The surface covered by our binder was a largely hydrophobic stretch of an mRNA interferase from Bacillota. It took in a helix, the long tail that follows it, and some neighbouring loops and strands. The binder, a miniprotein of 67 residues, lay against it mainly through its first and third helices.

The target sequence: MKEFIYRKGDVFLADLGIPHGSEQGGRRPVVIIQNDDGCVYSPTVTMVPMTTAIKKPFQKSHYILRYSDCIRYRSMVEAEQIQTIDKDRIIRRIGHLDPRDISGIEEAMRNHFGFDIPDCIEAP

The starting binder: SKNVREFRRIMKRAEPLFEAFLAGKRDVKGLRKVKRELRALRKKSKGNPRLFALVTKFVKHAKALVS

Predicted starting complex, target first:
């Protein structure tokens, strides 16, 4: 079993298995978002999967990645697809994102997790 | 309503926990508490479809951040 060092913005190949509902699955690149919760002993890592099936590219929770050595096809992350997965699902390291991509993904996450709660929530 | 006020109170505490998460400083205990409170509120909000949908959405968000 390989033990990897996980840094925010690292890209790994992962096996996400059979998708549930609208979740992304299968073998695909993933972007590491966090590995800081008790990091020495944590069996899991939080990531966002990448997809080449570009749907709704202008949605604020989506981000189109810049081309690079590790991003050779037009690829997108969807912040709503964030998952925490077992490290056993990580297959190998692919590379590390440009800082601009990391910032863009963070903004997509702010847009998705945004706390813009409607002022008017009527009780029946 | 009382349940809408409770939702807003919970979410006001959740916002800095999310920002800490983005900064690499995840407060697992705080996020788990938010998740528990939202789950309890979800049960109480069944009579308010708009609130129920919002609370359900944020239960999923909190779960993703603590797992």
């Amino acid at each position: 079993m390989k033990e990897f060092i996980y840094r925010k913005g690292d890209v790994f190949l992962a096996d996400l298995g059979i998708p549930h509902g609208s979740e992304q699955g299968g073998r695909r690149p993933v972007v590491i978002i966090q590995n800081d919760d008790g990091c020495v002993y944590s069996p899991t890592v939080t990531m966002v999967p990448m997809t080449t099936a570009i749907k709704k590219p202008f949605q604020k929770s989506h981000y189109i990645l810049r081309y690079s050595d590790c991003i050779r096809y037009r690829s997108m992350v969807e912040a709503e697809q964030i998952q925490t997965i077992d490290k056993d699902r990580i297959i190998r390291r692919i590379g590390h994102l440009d800082p601009r991509d990391i910032s863009g993904i963070e903004e997509a996450m702010r847009n998705h997790f945004g706390f813009d709660i409607p002022d008017c929530i009527e009780a029946p | 309503s009382k349940n809408v006020r409770e939702f807003r109170r919970i979410m006001k505490r959740a916002e800095p926990l999310f920002e800490a998460f983005l900064a690499g400083k995840r407060d697992v205990k705080g996020l788990r508490k938010v998740k528990r409170e939202l789950r309890a509120l979800r049960k109480k909000s069944k009579g308010n479809p708009r609130l129920f949908a919002l609370v359900t959405k944020f239960v999923k968000h909190a779960k993703a951040l603590v797992s």

Nothing here was measured in the laboratory, and every structure and binding effect was a computational prediction.

In the starting model, the middle of the site was formed by the target's Met109, Phe113 and Phe115, with Arg110 and His112 close by. On one side ran its tail, with Ile117 and Ile121, and on the other lay its Ile33, Gln34, Ile82 and Thr84. Each variant was compared with the best design up to that point, which I'll call the parent sequence. Swaps always refer to the binder.

## Position 65

We began near the end of the binder's third helix with Leu65Ile. The leucine had rested against the target's Phe113.

The prediction for Leu65Ile: no real change in binding. The isoleucine gave up that contact and made a backbone hydrogen bond to the target's Thr84, while the binder's Phe21 and Leu22 picked up Phe113. The binder's Phe18 also lost touch with the target's Met109 and Arg110. These gains and losses may simply have cancelled, and Leu65 stayed.

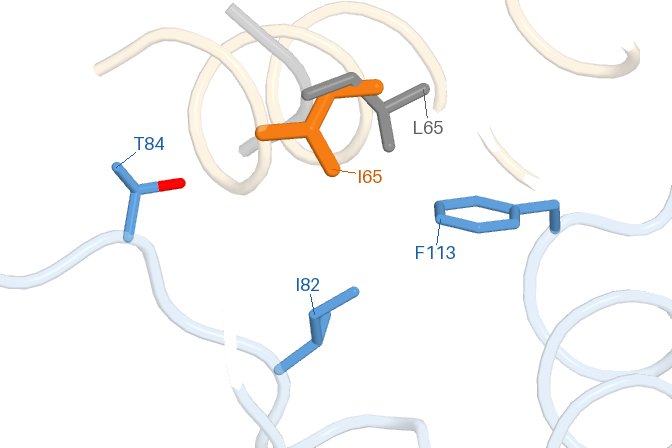
Leu65Ile beside the target's Ile82, Thr84 and Phe113, with the old side chain in gray, the new one in orange and target residues in blue. Throughout, dashed lines are the polar contacts of just the one model drawn; a bond that most other predictions lack is treated as absent in the text.

## Position 14

Ala14Phe put a large ring on the first helix, where the alanine had only grazed the target's Phe115.

In simulations of the complex, the Ala14Phe variant was predicted to bind more favorably than the parent sequence. The new ring settled against Phe115, and a backbone hydrogen bond appeared between the binder's Gly24 and the target's Asp37. The phenylalanine probably covered nonpolar surface that a methyl group could hardly reach. Phe14 was carried forward.

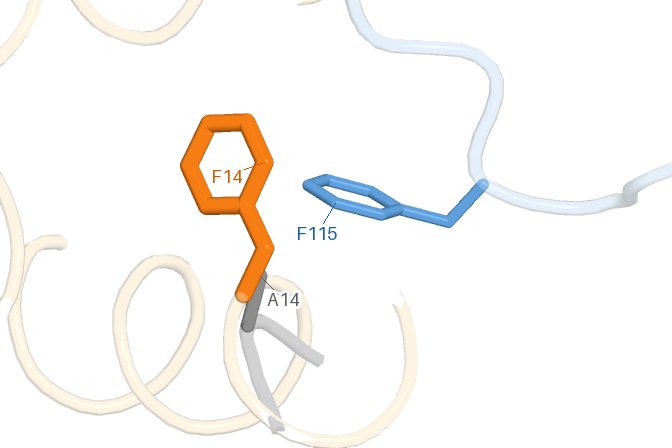
Ala14Phe next to the target's Phe115.

## Positions 18 and 50

This variant combined Phe18Trp with Arg50Leu. Phe18 had sat amid the target's Met109, Arg110, Phe113 and Phe115, while Arg50, on the third helix, had touched the target's Ile121.

With both swaps installed, the binder proved inferior in the prediction. The tryptophan kept its other partners but lost Arg110, and the leucine met the target's Cys120 as well as Ile121. The backbone bond from the binder's Gly24 disappeared, and one formed between its Ala64 and the target's Thr84. The larger ring may have fitted poorly, but the effects of the swaps could not be separated. Neither was kept.

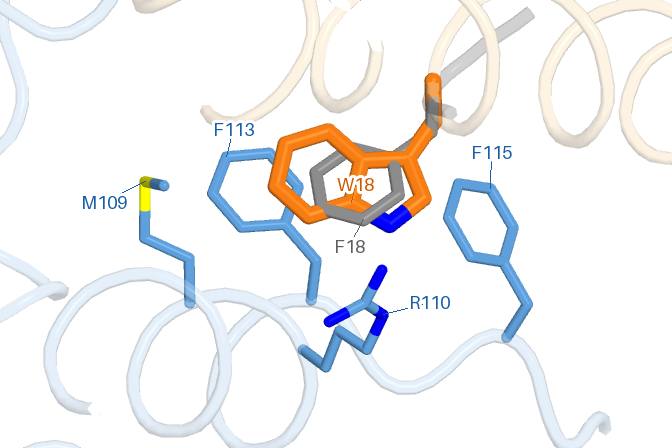
Phe18Trp among the target's Met109, Arg110, Phe113 and Phe115.

## Position 14 again

Phe14Leu exchanged the ring lying against the target's Phe115 for a branched aliphatic side chain.

What Phe14Leu did, basically, was reduce predicted binding. The leucine still reached Phe115, and the binder's Ser1 and Asn48 even gained hydrogen bonds to the target's tail. Since phenylalanine had outdone both alanine and leucine, I would infer that its broad, flat face suited this spot better than a smaller hydrophobic group. Phe14 stayed.

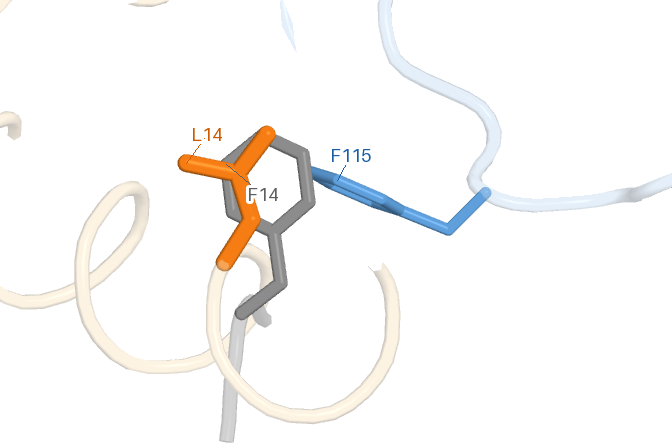
Phe14Leu alongside the target's Phe115.

## Position 11

One helical turn earlier came Met11Leu. In the parent sequence, the methionine leaned on the target's Phe115.

Once Met11Leu was made, predicted recognition of the target improved greatly. The leucine touched both Phe115 and Ile117. Nearby, the binder's Arg8 gained a salt bridge to the target's Asp119 and a hydrogen bond to the backbone of Ile117. Leucine is branched and less flexible than methionine, so it may have filled this hydrophobic corner more snugly and steadied the tail beside Arg8. Leu11 joined the parent sequence.

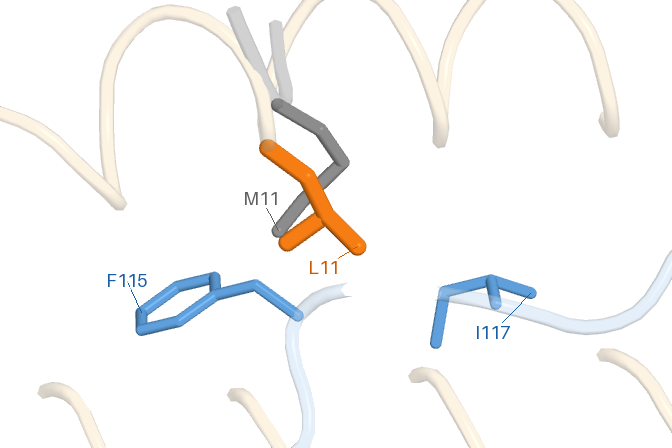
Met11Leu with the target's Phe115 and Ile117.

## Position 58

Phe58Thr placed a small polar residue in the third helix, where the ring had contacted the target's Phe113, Phe115 and Ile117.

Swap in the threonine, and the binder ended up much weaker in the model. Thr58 had no lasting contact with the target, and the binder's His61 lost its hydrogen bond to the backbone of the target's Phe113. Some contacts appeared elsewhere, including the binder's Lys57 with the target's His112, but they did not compensate. Removing the ring most likely left a hollow in the hydrophobic centre. Phe58 was retained.

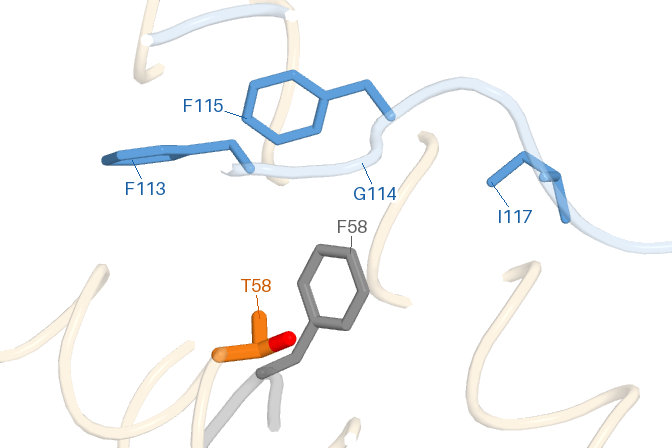
Phe58Thr facing the target's Phe113, Gly114, Phe115 and Ile117.

## Positions 11 and 22

Leu11Gln and Leu22Val arrived together. Leu11 had touched the target's Phe115 and Ile117. Leu22 had lain against the target's Met109, with its backbone hydrogen-bonded to the target's Lys8.

The computed result for this pair: a worse binder. Gln11 kept Phe115 but lost Ile117, and Val22 kept the backbone bond but traded Met109 for the target's Glu106. Each swap thus gave up a hydrophobic partner, and either could have been responsible. Both leucines stayed.

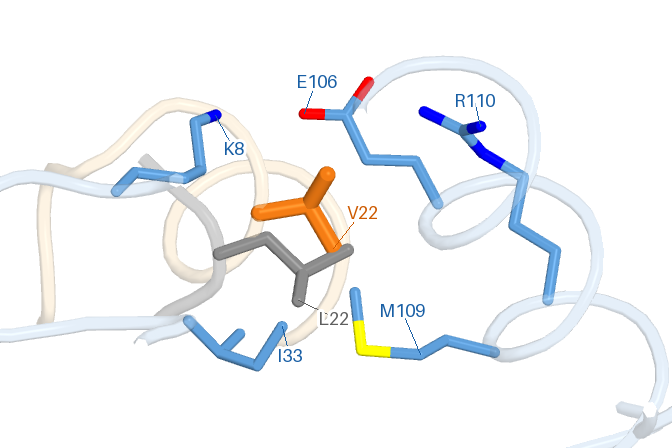
Leu22Val near the target's Lys8, Ile33, Glu106, Met109 and Arg110.

## Position 4

Val4Ala trimmed a side chain at the start of the first helix, where it met the target's Ile121 and Glu122.

In the modelled complex, the Val4Ala variant was expected to bind about as favorably as the parent sequence. Alanine reached the same partners, although the binder's Arg8 lost its bond to the backbone of the target's Ile117. The extra bulk of valine apparently mattered little at this edge. With nothing gained, Val4 remained.

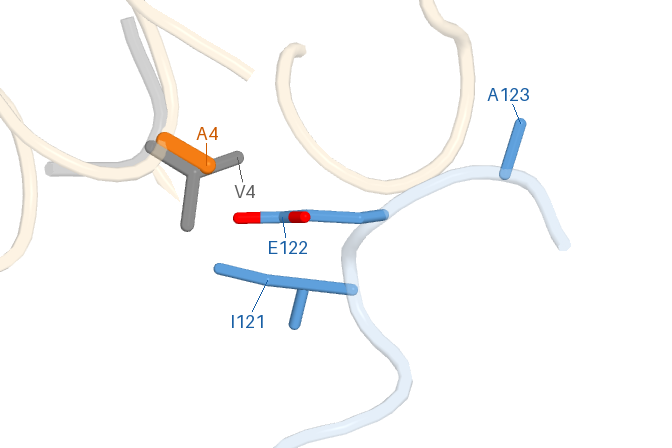
Val4Ala beside the target's Ile121, Glu122 and Ala123.

## Positions 16 and 26

Next came Pro16Val with Arg26Phe. Pro16, within the first helix, had no regular partner on the target. Arg26, in the following loop, had formed a salt bridge with the target's Asp36.

With these installed, the binder was predicted to be superior. Val16 still made no lasting contact, and Phe26 lay against the target's Gln34, giving up the salt bridge. Elsewhere, the binder's Phe14 reached the target's Phe113 and its Ala64 reached Ile82, while its Arg8 moved its backbone bond from Ile117 to Asp119. Proline disrupts a helix's hydrogen bonding, so removing it may have helped, as may the new ring. Neither swap was tested alone, and both were carried forward.

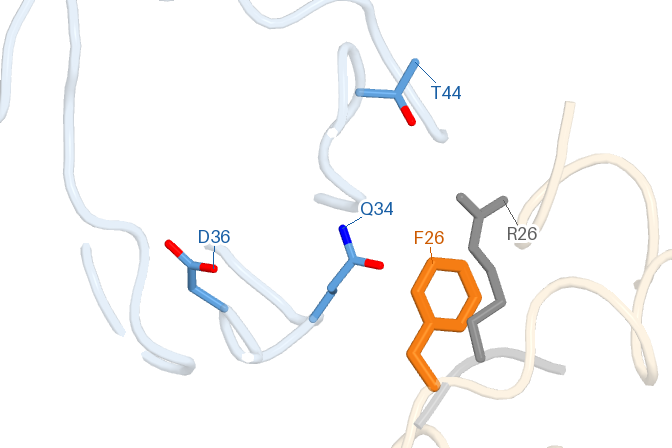
Arg26Phe near the target's Gln34, Asp36 and Thr44.

## Positions 7 and 18

This variant paired Phe7Trp with Phe18Glu. Phe7 had touched the target's Ile121, and Phe18 the target's Met109, Arg110, Phe113 and Phe115.

What the pair did was sharply reduce predicted binding. The model could no longer place the binder reliably, so there were no new contacts to interpret. Burying a negative charge among hydrophobic residues would be costly, even with an arginine nearby, but the bulky tryptophan may also have contributed. Both phenylalanines stayed.

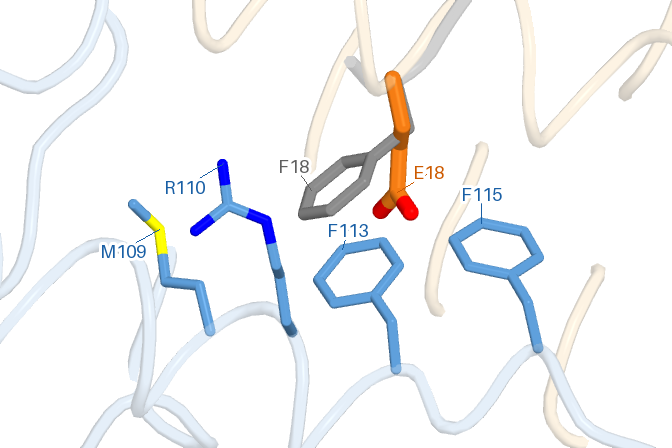
Phe18Glu, with the variant laid onto the earlier design's pose, among the target's Met109, Arg110, Phe113 and Phe115.

## Position 61

His61Leu altered a third-helix residue that had nestled against the target's His112 and Phe113 and hydrogen-bonded to the backbone of Phe113.

When His61Leu was made, computed recognition of the target deteriorated badly. The leucine touched the target's Phe113 and Phe115, but both the His112 contact and the hydrogen bond were gone. A leucine side chain cannot hydrogen-bond, so it probably left a backbone group at the end of the target's helix without a partner. His61 was kept.

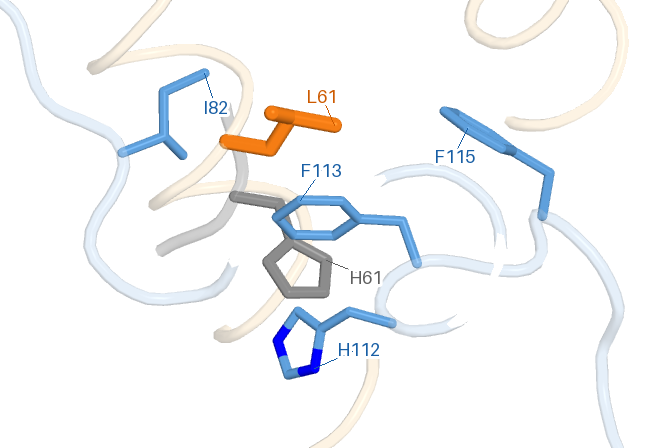
His61Leu with the target's Ile82, His112, Phe113 and Phe115.

## Positions 1 and 26

Ser1Glu was combined with Phe26Tyr. The serine's backbone had hydrogen-bonded to the target's Glu122, and Phe26 had rested on the target's Gln34.

Swap in both, and the binder ended up binding much like the parent sequence in the model. Glu1 merely brushed Glu122, while Tyr26 kept the Gln34 contact. Both sites were peripheral, which may explain the tolerance. Neither swap was adopted.

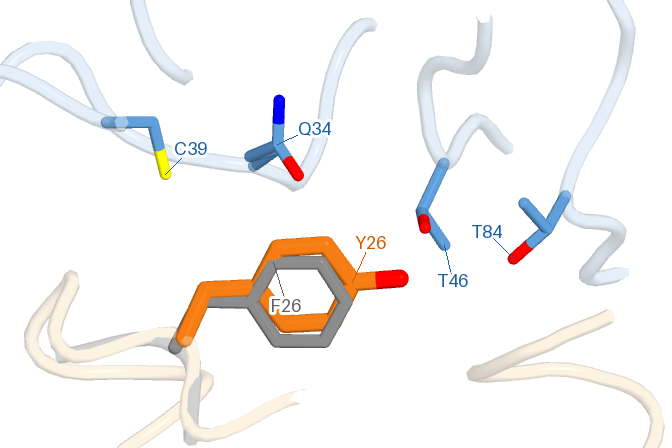
Phe26Tyr near the target's Gln34, Cys39, Thr46 and Thr84.

## Position 64

Ala64Ser added a hydroxyl near the end of the third helix. The alanine had touched the target's Ile82 and made backbone hydrogen bonds with its Thr84.

The forecast for Ala64Ser: essentially no change in binding. Serine preserved all of these interactions. Because the hydrogen bonds came from the binder's main chain, either small residue could presumably supply them. Ala64 stayed.

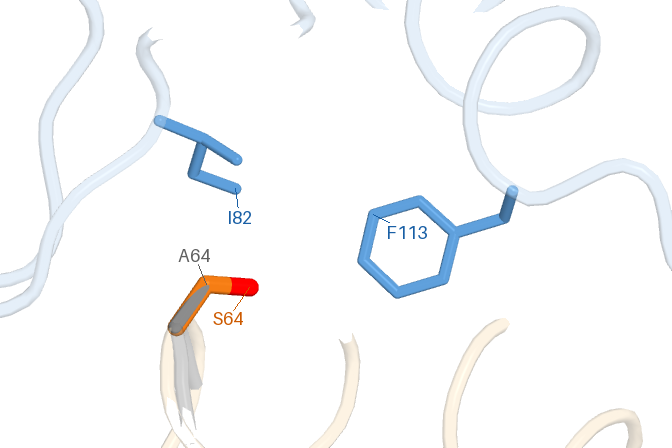
Ala64Ser beside the target's Ile82 and Phe113.

## Position 54

Leu54Ile shifted the branch point of a third-helix side chain that contacted the target's Ile117 and Ile121.

In simulations, the Leu54Ile variant was predicted to bind about as well as the parent sequence. Isoleucine held on to Ile117 and let go of Ile121. The binder's Val4 and Phe7 also covered Ile121, which may have made that loss affordable. Leu54 remained.

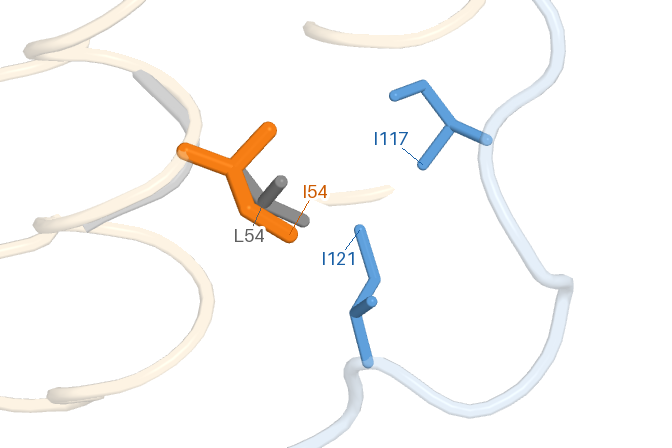
Leu54Ile against the target's Ile117 and Ile121.

## Positions 23 and 24

Ala23Gly and Gly24Asn sat where the first helix turned into a loop. Ala23 had only skimmed the target's Lys8, and Gly24 the target's Asn35.

With both installed, the binder proved roughly equivalent in the prediction. Gly23 had no persistent contact, Asn24 just brushed the target's Lys8 and Gln34, and the binder's Leu54 lost the target's Ile117. The turn seemed to contribute little directly, and the parent sequence stood.

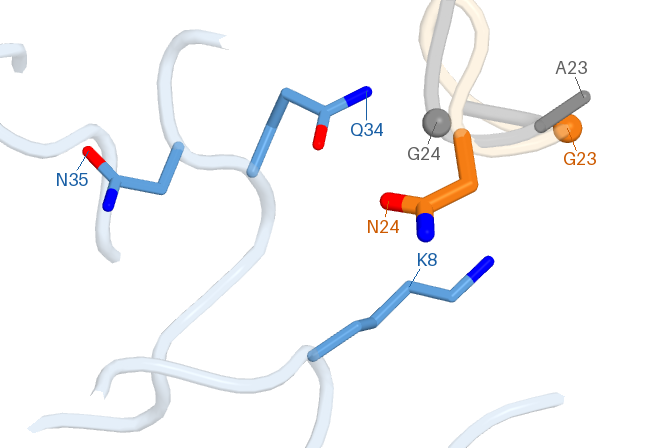
Gly24Asn and Ala23Gly near the target's Lys8, Gln34 and Asn35.

## Position 26 again

Phe26Lys put a positive charge back into the loop, replacing the ring that lay against the target's Gln34.

What Phe26Lys did was leave predicted binding about as it was. Lysine touched the target's Gln34 and Asp36, though no salt bridge appeared. Evidently a ring was not required here. That hinted that Pro16Val had mattered in the earlier pair, without proving it. Phe26 was kept.

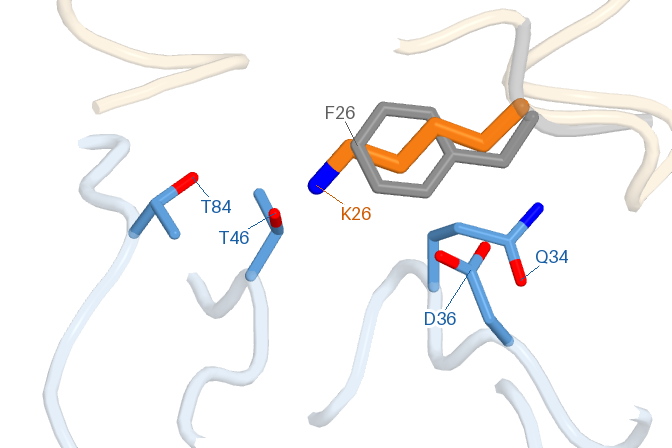
Phe26Lys with the target's Gln34, Asp36, Thr46 and Thr84.

## Position 7

Phe7Leu replaced the first-helix ring that leaned on the target's Ile121.

With Phe7Leu made, modelled recognition of the target declined. The leucine met the target's Ile117 instead, and the binder's Phe58 lost that residue. The binder's Arg8 and His61 also lost their hydrogen bonds to the target's backbone, although Val4, Arg8 and Leu54 found new contacts along the tail. The smaller side chain may have let the tail settle differently, disturbing its neighbours. Phe7 stayed.

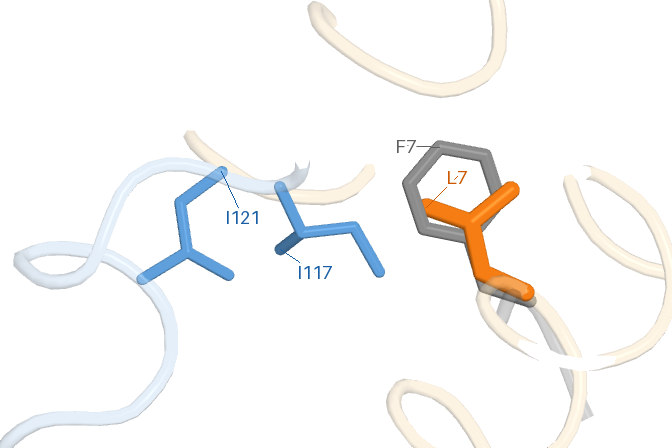
Phe7Leu beside the target's Ile117 and Ile121.

## What the target asked for

The best design carried Met11Leu, Ala14Phe, Pro16Val and Arg26Phe. It was predicted to bind far better than the starting design, with a confidently modelled interface.

The final sequence: SKNVREFRRILKRFEVLFEAFLAGKFDVKGLRKVKRELRALRKKSKGNPRLFALVTKFVKHAKALVS

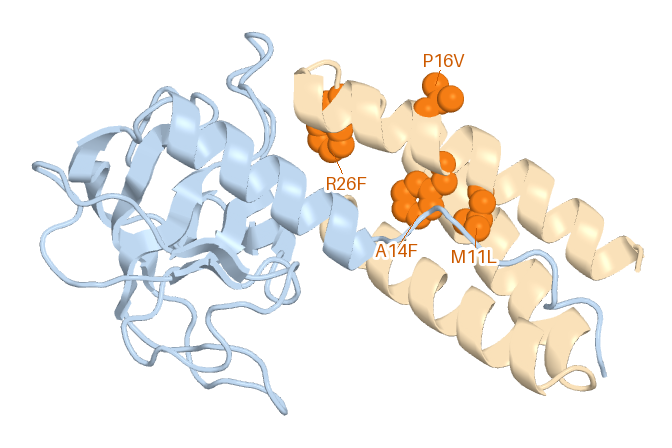
The whole final complex, with the target in pale blue, the binder in pale orange and the side chains that differ from the start as orange spheres.

Above all, the predictions favored close hydrophobic cover of the target's Phe113, Phe115 and Ile117, supplied by leucine at binder position 11 and phenylalanine at 14 and 58. They preferred phenylalanine to leucine at 7, against the target's Ile121. At 61 they favored histidine, probably because it could both make close contact and hydrogen-bond to the target's backbone. Phe18 and Leu22, over the target's Met109, also looked worth keeping, though they were only changed in paired swaps.

Around this centre, the final model had salt bridges from the binder's Arg8 and Glu19 to the target's Asp119 and Arg110, and the binder's Phe21 lay against the target's Ile33, Gln34 and Thr46. None of those binder residues was varied. Positions 1, 4, 23, 24, 26, 54, 64 and 65 tolerated the alternatives tried, and valine at 16 came with a predicted gain that it shared with Phe26.

The predictions argued against shrinking the central rings, against making the hydrophobic centre polar or charged, and against trading the histidine's hydrogen bond for a purely nonpolar contact.